Reading the interface between a minibinder and an SRPBCC family protein

The target is an SRPBCC family protein from the fungal order Chaetothyriales. Its binding site combines one face of a helix with neighbouring loops and strands.

Target sequence: MARTVIRIEEDILDHPVEQVWSLVSSFGAIQAWMRSIKWCTISGQGVGTVRTVMSMAGVQEEILEVLDNDAHCISYRIKDNPFLPMKGGFGNWKLESIGGGKTKVTWIADAEEINTDGVAAIAPIYEGFMKESIAGLKKALS

Starting binder, 63 residues: MEYEDFKRMIAGWLKVAEKSPLSPAELRELFESFLADQESLTEEQRADFRAKFNAFLERKAAR

In silico complex, binder last:
Amino acid sequence: MARTVIRIEEDILDHPVEQVWSLVSSFGAIQAWMRSIKWCTISGQGVGTVRTVMSMAGVQEEILEVLDNDAHCISYRIKDNPFLPMKGGFGNWKLESIGGGKTKVTWIADAEEINTDGVAAIAPIYEGFMKESIAGLKKALS
Amino acid sequence: MEYEDFKRMIAGWLKVAEKSPLSPAELRELFESFLADQESLTEEQRADFRAKFNAFLERKAAR
């Protein structure tokens, strides 16, 4: 399973893990705090739910793959999007309580098929999107 | 978004858009939508990003 990492974004939030998780785990509600998402709709329930999102990459479908409330892990597969130079895109969030009412967030974006030029082109897009999304999460929790 | 982060994001986006099957009109719609979301940019900064996008479209059309 050789996957290519595109971007890892980490941050520490001054909020307990269950508070952060209440927003991060809501697969279809990302427009409420991810400002770069213009609209989001969902179809289905639980693992296998498809969200359709409008972003800088145009319209994209993402499929909920893991929702683990005990581990505070949510992951999704990205259906092939002809705007992006990758196949088999994947996103994963992991939250960890680190004491003191604080949460460590780790968000990883990777893909099954993407060459070096593709990574160089989209990594800055992911950096901007991920940072903006986490800033939106902090704002929503304030 | 911080100006420097948006600048890097747009530079990457233009590289991706260069090979995109989307039409120039579709690309402009996406670009303008996300430029409009950047509430902290000055009018000068907005004009600079639009100039970069217009130059990109001219290069793409010249292929």
């Amino acid at each position: 399973m050789a996957r290519t990492v595109i971007r890892i974004e980490e941050d520490i939030l001054d909020h307990p893990v269950e508070q952060v998780w209440s927003l991060v785990s809501s697969f279809g509600a990302i427009q409420a705090w991810m400002r770069s998402i213009k609209w989001c709709t969902i179809s289905g329930q639980g693992v296998g739910t498809v969200r359709t999102v409008m972003s800088m990459a145009g319209v994209q479908e993402e499929i909920l793959e893991v929702l683990d409330n005990d581990a505070h892990c949510i992951s999704y597969r990205i259906k092939d999007n002809p705007f992006l130079p990758m196949k088999g895109g994947f996103g994963n969030w992991k939250l960890e309580s680190i004491g003191g009412g604080k949460t460590k967030v780790t968000w990883i974006a990777d893909a099954e098929e993407i060459n070096t030029d593709g990574v160089a082109a989209i990594a800055p897009i992911y950096e901007g999107f991920m940072k903006e999304s986490i800033a939106g999460l902090k704002k929503a929790l304030s | 978004m911080e100006y420097e982060d948006f600048k890097r994001m747009i530079a990457g986006w233009l590289k991706v858009a260069e090979k995109s099957p989307l039409s120039p009109a579709e690309l402009r719609e996406l670009f303008e939508s996300f430029l409009a979301d950047q509430e902290s940019l000055t009018e000068e900064q907005r004009a600079d990003f639009r100039a970069k996008f217009n130059a990109f479209l001219e290069r793409k059309a010249a292929r």

The site contains nonpolar target residues, including Met56, Phe83 and Ile125, and charged ones, including Arg35, Lys38, Glu127, Lys131 and Glu132. All structures and outcomes here come from computation, not from experiment.

Each variant adds one mutation to the parent sequence, the best design so far, and is compared with it. Only a mutation that improves on the parent is carried forward. Residues belong to the binder unless marked as the target's.

The first variant changes Phe34 to Ser in helix 2, where the ring rests against target Ser55 and Met56. The mutation is predicted to be tolerated, and the parent stays as it is. Serine still touches target Met56, while Leu30 gains contact with that residue and Met9 with target Pro124, so the ring appears dispensable.

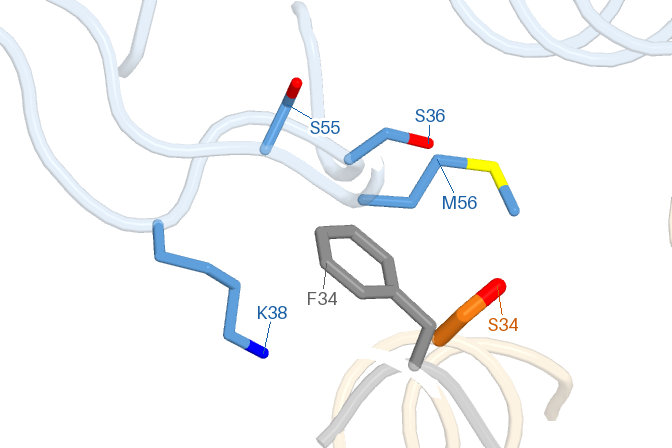
Phe34 to Ser, with the old side chain in gray, the new one in orange, and target Ser36, Lys38, Ser55 and Met56 in blue. The close-ups each come from a single predicted structure, whose polar contacts are dashed; the discussion ignores those that don't recur across predictions.

Glu39 to Ala alters a loop residue that has no lasting contact with the target. Predicted affinity decreases. Alanine makes no steady contact either, so the contacts do not explain the loss.

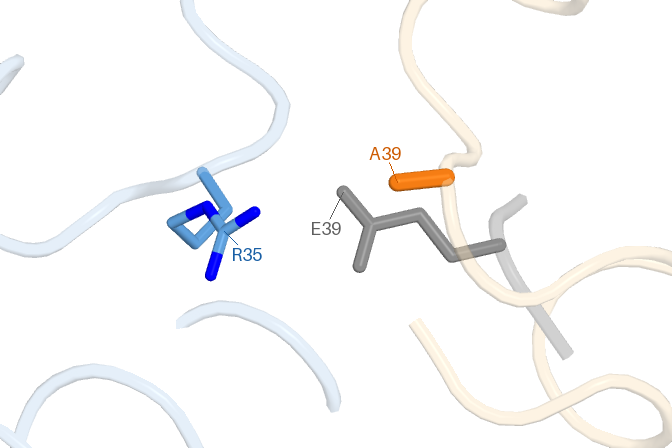
Glu39 to Ala, shown with target Arg35.

Leu27 to Arg replaces a helix 2 residue lying against target Phe83. The modelled interface deteriorates sharply, and the binder can no longer be placed with confidence. A charged group is probably costly where leucine covered a nonpolar ring.

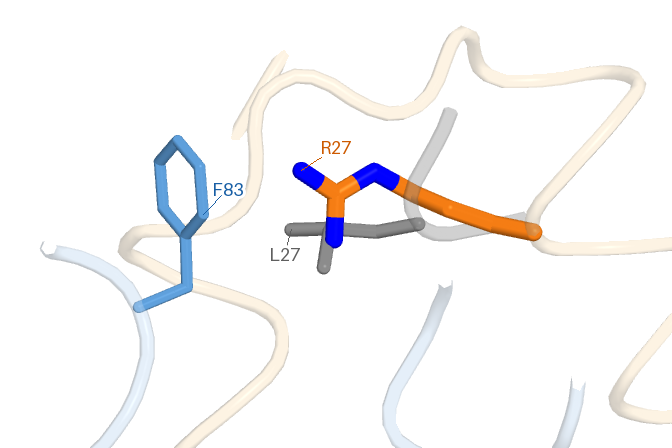
Leu27 to Arg, beside target Phe83.

One turn along, Leu30 to Tyr changes the side chain that meets target Gly58. This is predicted to be very damaging, and no reliable binding arrangement emerges. Contact with glycine means a close approach to the target backbone, which may leave too little room for a ring.

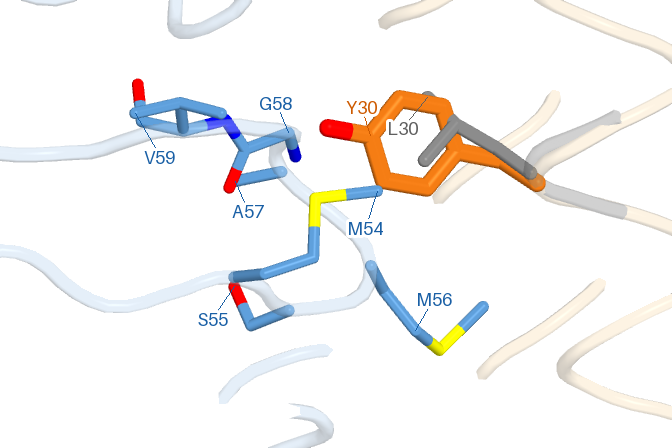
Leu30 to Tyr, overlaid on the parent's pose, with target residues Met54 through Val59.

In helix 1, Lys15 to Trp replaces a residue touching target Ala121. Predicted affinity decreases steeply. The binder's position becomes uncertain, perhaps because a rigid indole cannot fit where a flexible lysine can bend toward water.

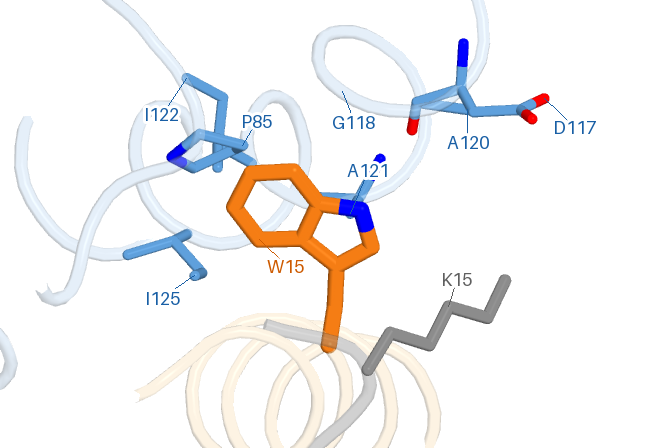
Lys15 to Trp, overlaid on the parent's pose, with target residues including Pro85, Ala121 and Ile125.

Phe34 to Met returns to the ring that contacts target Ser55 and Met56. The modelled interface improves, and this variant becomes the parent sequence. Met34 lies against target Met56, which gains contact with Leu30 and loses its packing with Trp13. Since serine merely matches phenylalanine, the likely advantage is nonpolar contact without the constraints of a bulky ring.

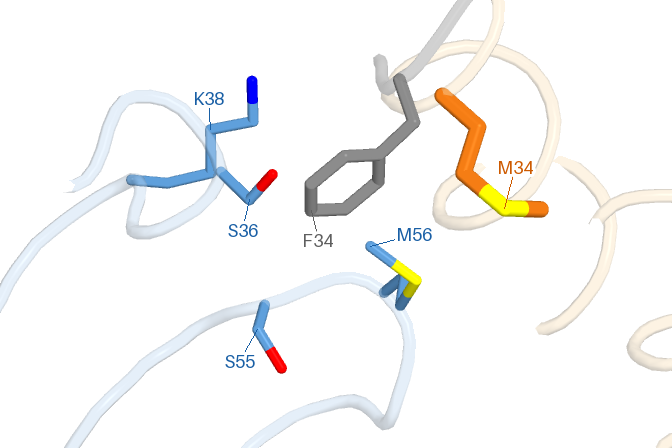
Phe34 to Met, with target Ser36, Lys38, Ser55 and Met56.

Arg8 to Tyr changes a helix 1 residue that, in this parent, only grazes target Pro124 and Glu127. The mutation is predicted to be severely damaging, leaving no dependable model of the complex. Losing a positive charge near the target glutamate, or adding a stiff ring, may be responsible, but such light contacts cannot settle the matter.

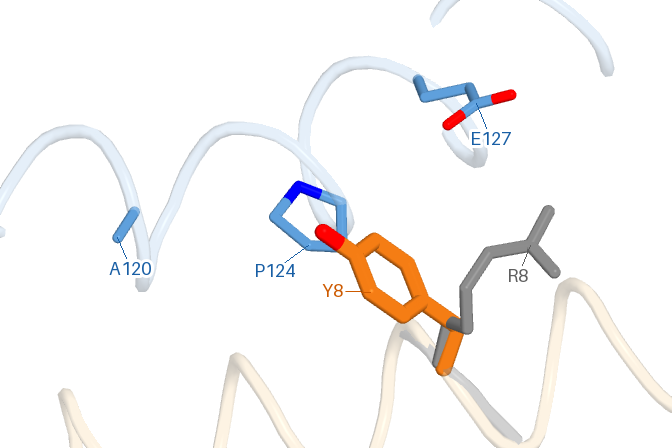
Arg8 to Tyr, overlaid on the parent's pose, with target Ala120, Pro124 and Glu127.

Asp5 to Thr, also in helix 1, replaces a side chain close to target Glu127. Predicted affinity increases greatly, and Thr5 joins Met34 in the parent sequence. Threonine packs against that glutamate, probably relieving repulsion between two negative charges. Elsewhere, Val16 reaches target Leu84 and Asp37 meets target Arg35, although Asp37 also nears the like charge of target Glu132, to which Met1 loses a backbone hydrogen bond.

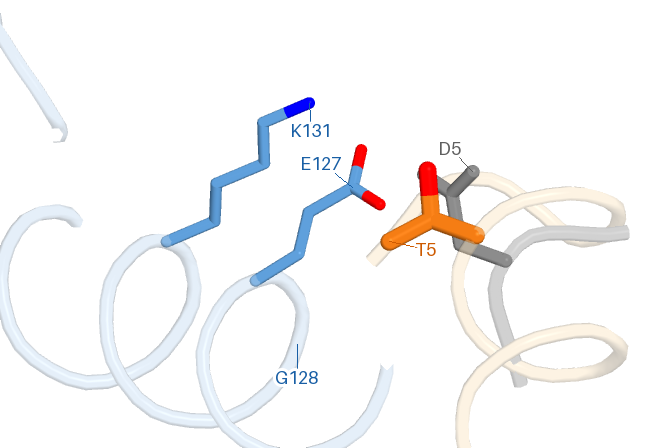
Asp5 to Thr, with target Glu127, Gly128 and Lys131.

Met34 to Ile changes the shape of the side chain on target Met56. The modelled interface deteriorates. Isoleucine keeps that contact and Met1 regains its bond, but Asp37 stops packing against target Arg35 and Gln38 loses a hydrogen bond to target Glu132. Branching near the backbone may seat this end of helix 2 less well.

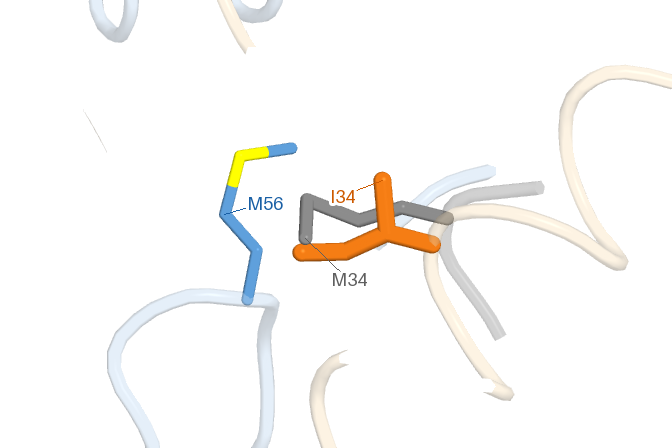
Met34 to Ile, beside target Met56.

Ala17 to Met lengthens a helix 1 residue in contact with target Phe83. The change is predicted to be damaging. Methionine touches target Ala57 as well as Phe83, but Trp13 loses target Phe83, Val16 loses target Leu84, and Pro21 shifts from target Pro82 to Phe83. The larger side chain seems to gain contact at its neighbours' expense.

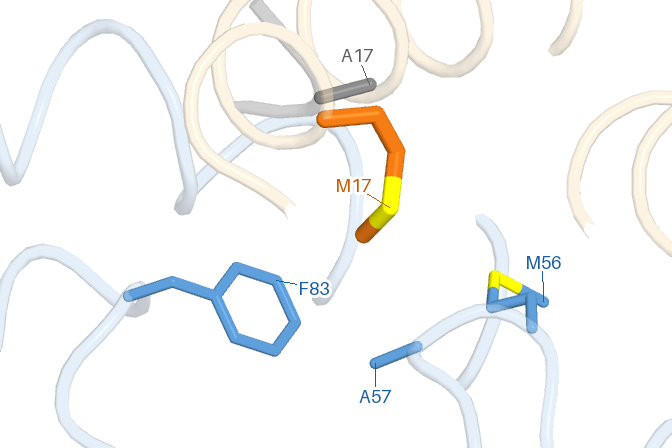
Ala17 to Met, with target Met56, Ala57 and Phe83.

Ser33 to Gly removes a helix 2 side chain that hydrogen bonds to target Lys38. Predicted affinity is essentially unchanged, so the parent keeps serine. Glycine hardly reaches the lysine, suggesting that the bond adds little, as is common when water competes for the same groups.

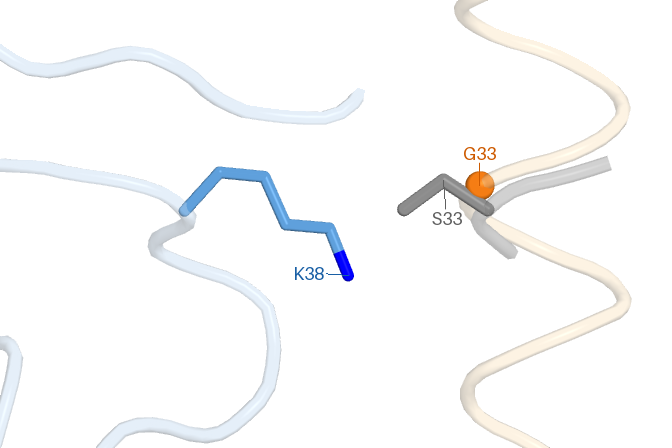
Ser33 to Gly, beside target Lys38.

Pro21 to Ile alters the loop after helix 1, where proline meets target Pro82. The modelled interface holds about level, and the mutation is not carried forward. Isoleucine has no persistent target contact, so the proline's contribution is probably minor.

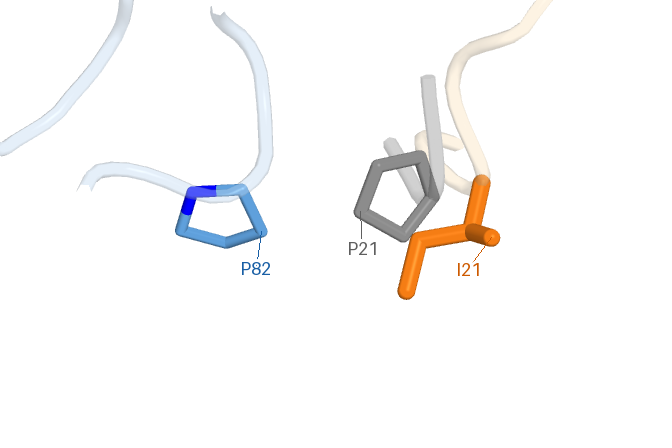
Pro21 to Ile, shown with target Pro82.

Val16 to Ile adds one carbon to a helix 1 residue nestled among target Phe83, Leu84, Pro85, Ala121 and Ile125. Predicted affinity decreases. Isoleucine reaches target Ile122 but gives up target Leu84, which suggests a pocket that valine already fills well.

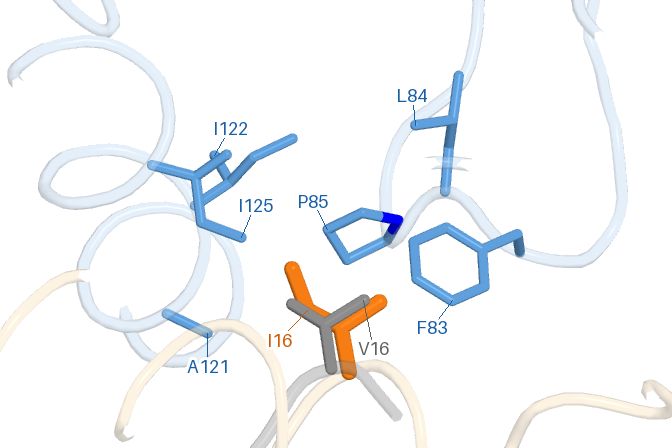
Val16 to Ile, among target Phe83, Leu84, Pro85, Ala121, Ile122 and Ile125.

Thr5 to Glu replaces the neutral residue resting on target Glu127. The modelled interface deteriorates greatly. Glutamate forms a salt bridge with target Lys131 but also brings negative charge back beside target Glu127. Both acidic residues fare far worse than threonine here, so repulsion likely outweighs the new attraction.

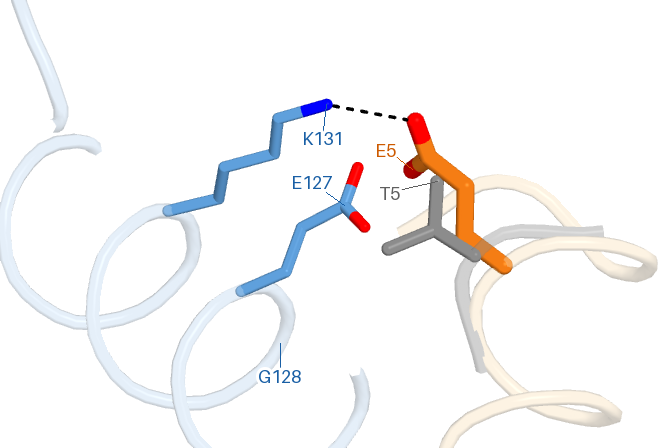
Thr5 to Glu, with target Glu127, Gly128 and Lys131.

Trp13 to Val changes a helix 1 residue that touches target Met56, Phe83 and Ile125 and hydrogen bonds to the backbone of target Met56. This is predicted to be highly damaging. Valine retains only target Ile125, and although Pro21 gains target Phe83, Val16 and Ala17 both lose it. The indole probably ties separate parts of the site together, which valine has neither the reach nor the side-chain NH to do.

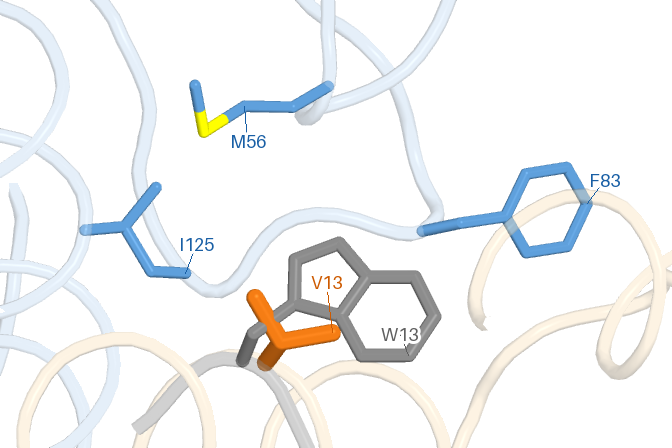
Trp13 to Val, with target Met56, Phe83 and Ile125.

Met34 to Arg puts a charge at the helix 2 position contacting target Met56. Predicted affinity decreases. Arginine preserves the contact and adds a salt bridge to target Glu132, yet packing is lost between Leu22 and target Phe83 and between Asp37 and target Arg35. As with isoleucine, the cost may lie in how the surrounding residues sit.

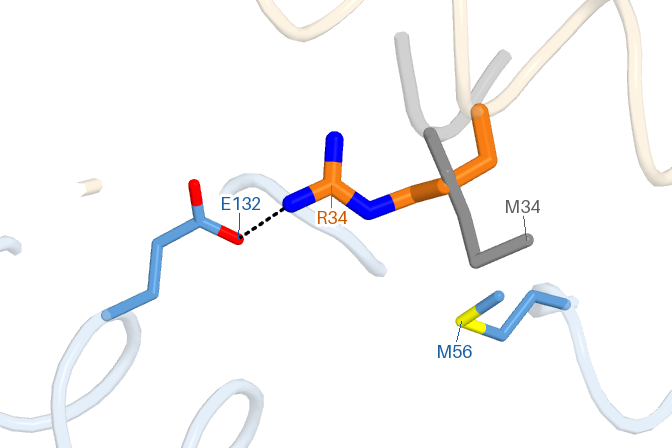
Met34 to Arg, with target Met56 and Glu132.

Gln38 to Lys changes a loop residue that hydrogen bonds to target Glu132. The modelled interface deteriorates. Despite its complementary charge, lysine finds no stable partner, and Asp37 loses its packing and backbone hydrogen bond with target Arg35. Glutamine may help hold this stretch against the target.

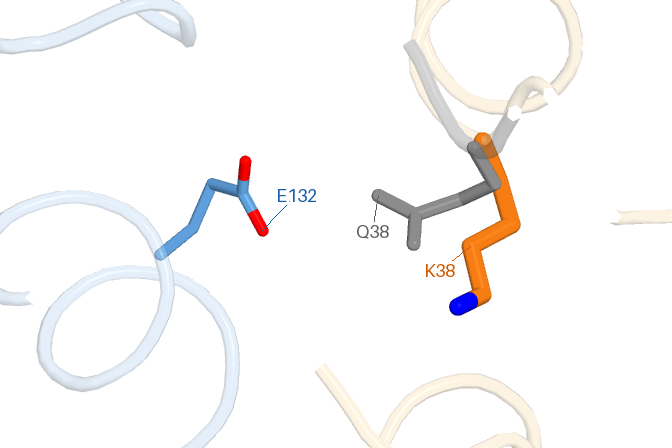
Gln38 to Lys, shown with target Glu132.

Met9 to Asn replaces a helix 1 side chain spanning target Met56 and Gly128. The mutation is predicted to be very damaging, and the binder has no well-defined placement. A short polar amide probably cannot fill this nonpolar space or satisfy its hydrogen bonds there.

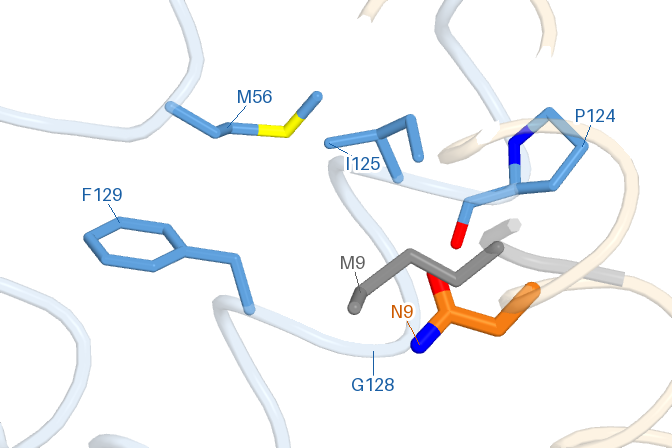
Met9 to Asn, with target Met56, Pro124, Ile125, Gly128 and Phe129.

The best design overall carries Phe34 to Met and Asp5 to Thr. Its interface is modelled with confidence, and its predicted affinity is far above that of the start.

Final sequence: MEYETFKRMIAGWLKVAEKSPLSPAELRELFESMLADQESLTEEQRADFRAKFNAFLERKAAR

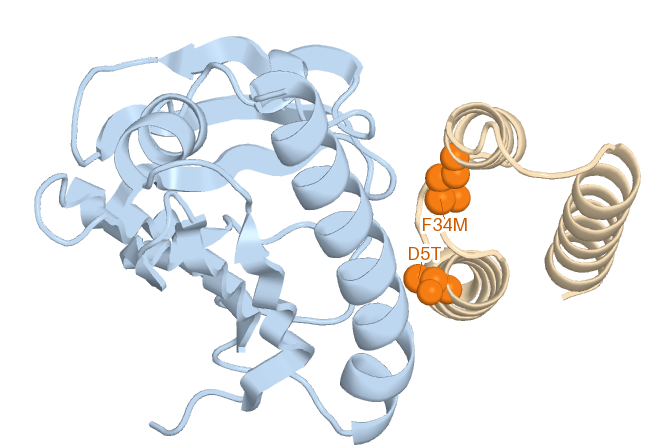
The final complex, with the target in pale blue, the binder in pale orange, and the Thr5 and Met34 side chains as orange spheres.

Against this target, the predictions favor a closely fitted nonpolar core on helix 1. Trp13 spans target Met56, Phe83 and Ile125 and bonds to the target backbone, Met9 supplies a long nonpolar chain, and Val16 and Ala17 do better left small. On helix 2, they favor leucine at positions 27 and 30, and flexible, uncharged methionine at 34.

Around that core, they favor neutral Thr5 and positive Arg8 near target Glu127, and Gln38 beside target Glu132. Lys15 and Glu39 are best retained, though neither has a steady final contact. Asp37 pairs with target Lys38 but is untested, while positions 21 and 33 tolerate the changes tried. The predictions disfavor an acid at position 5, arginine at 27, aromatic rings at 8, 15 and 30, shorter side chains at 9 and 13, and added contacts that displace existing ones.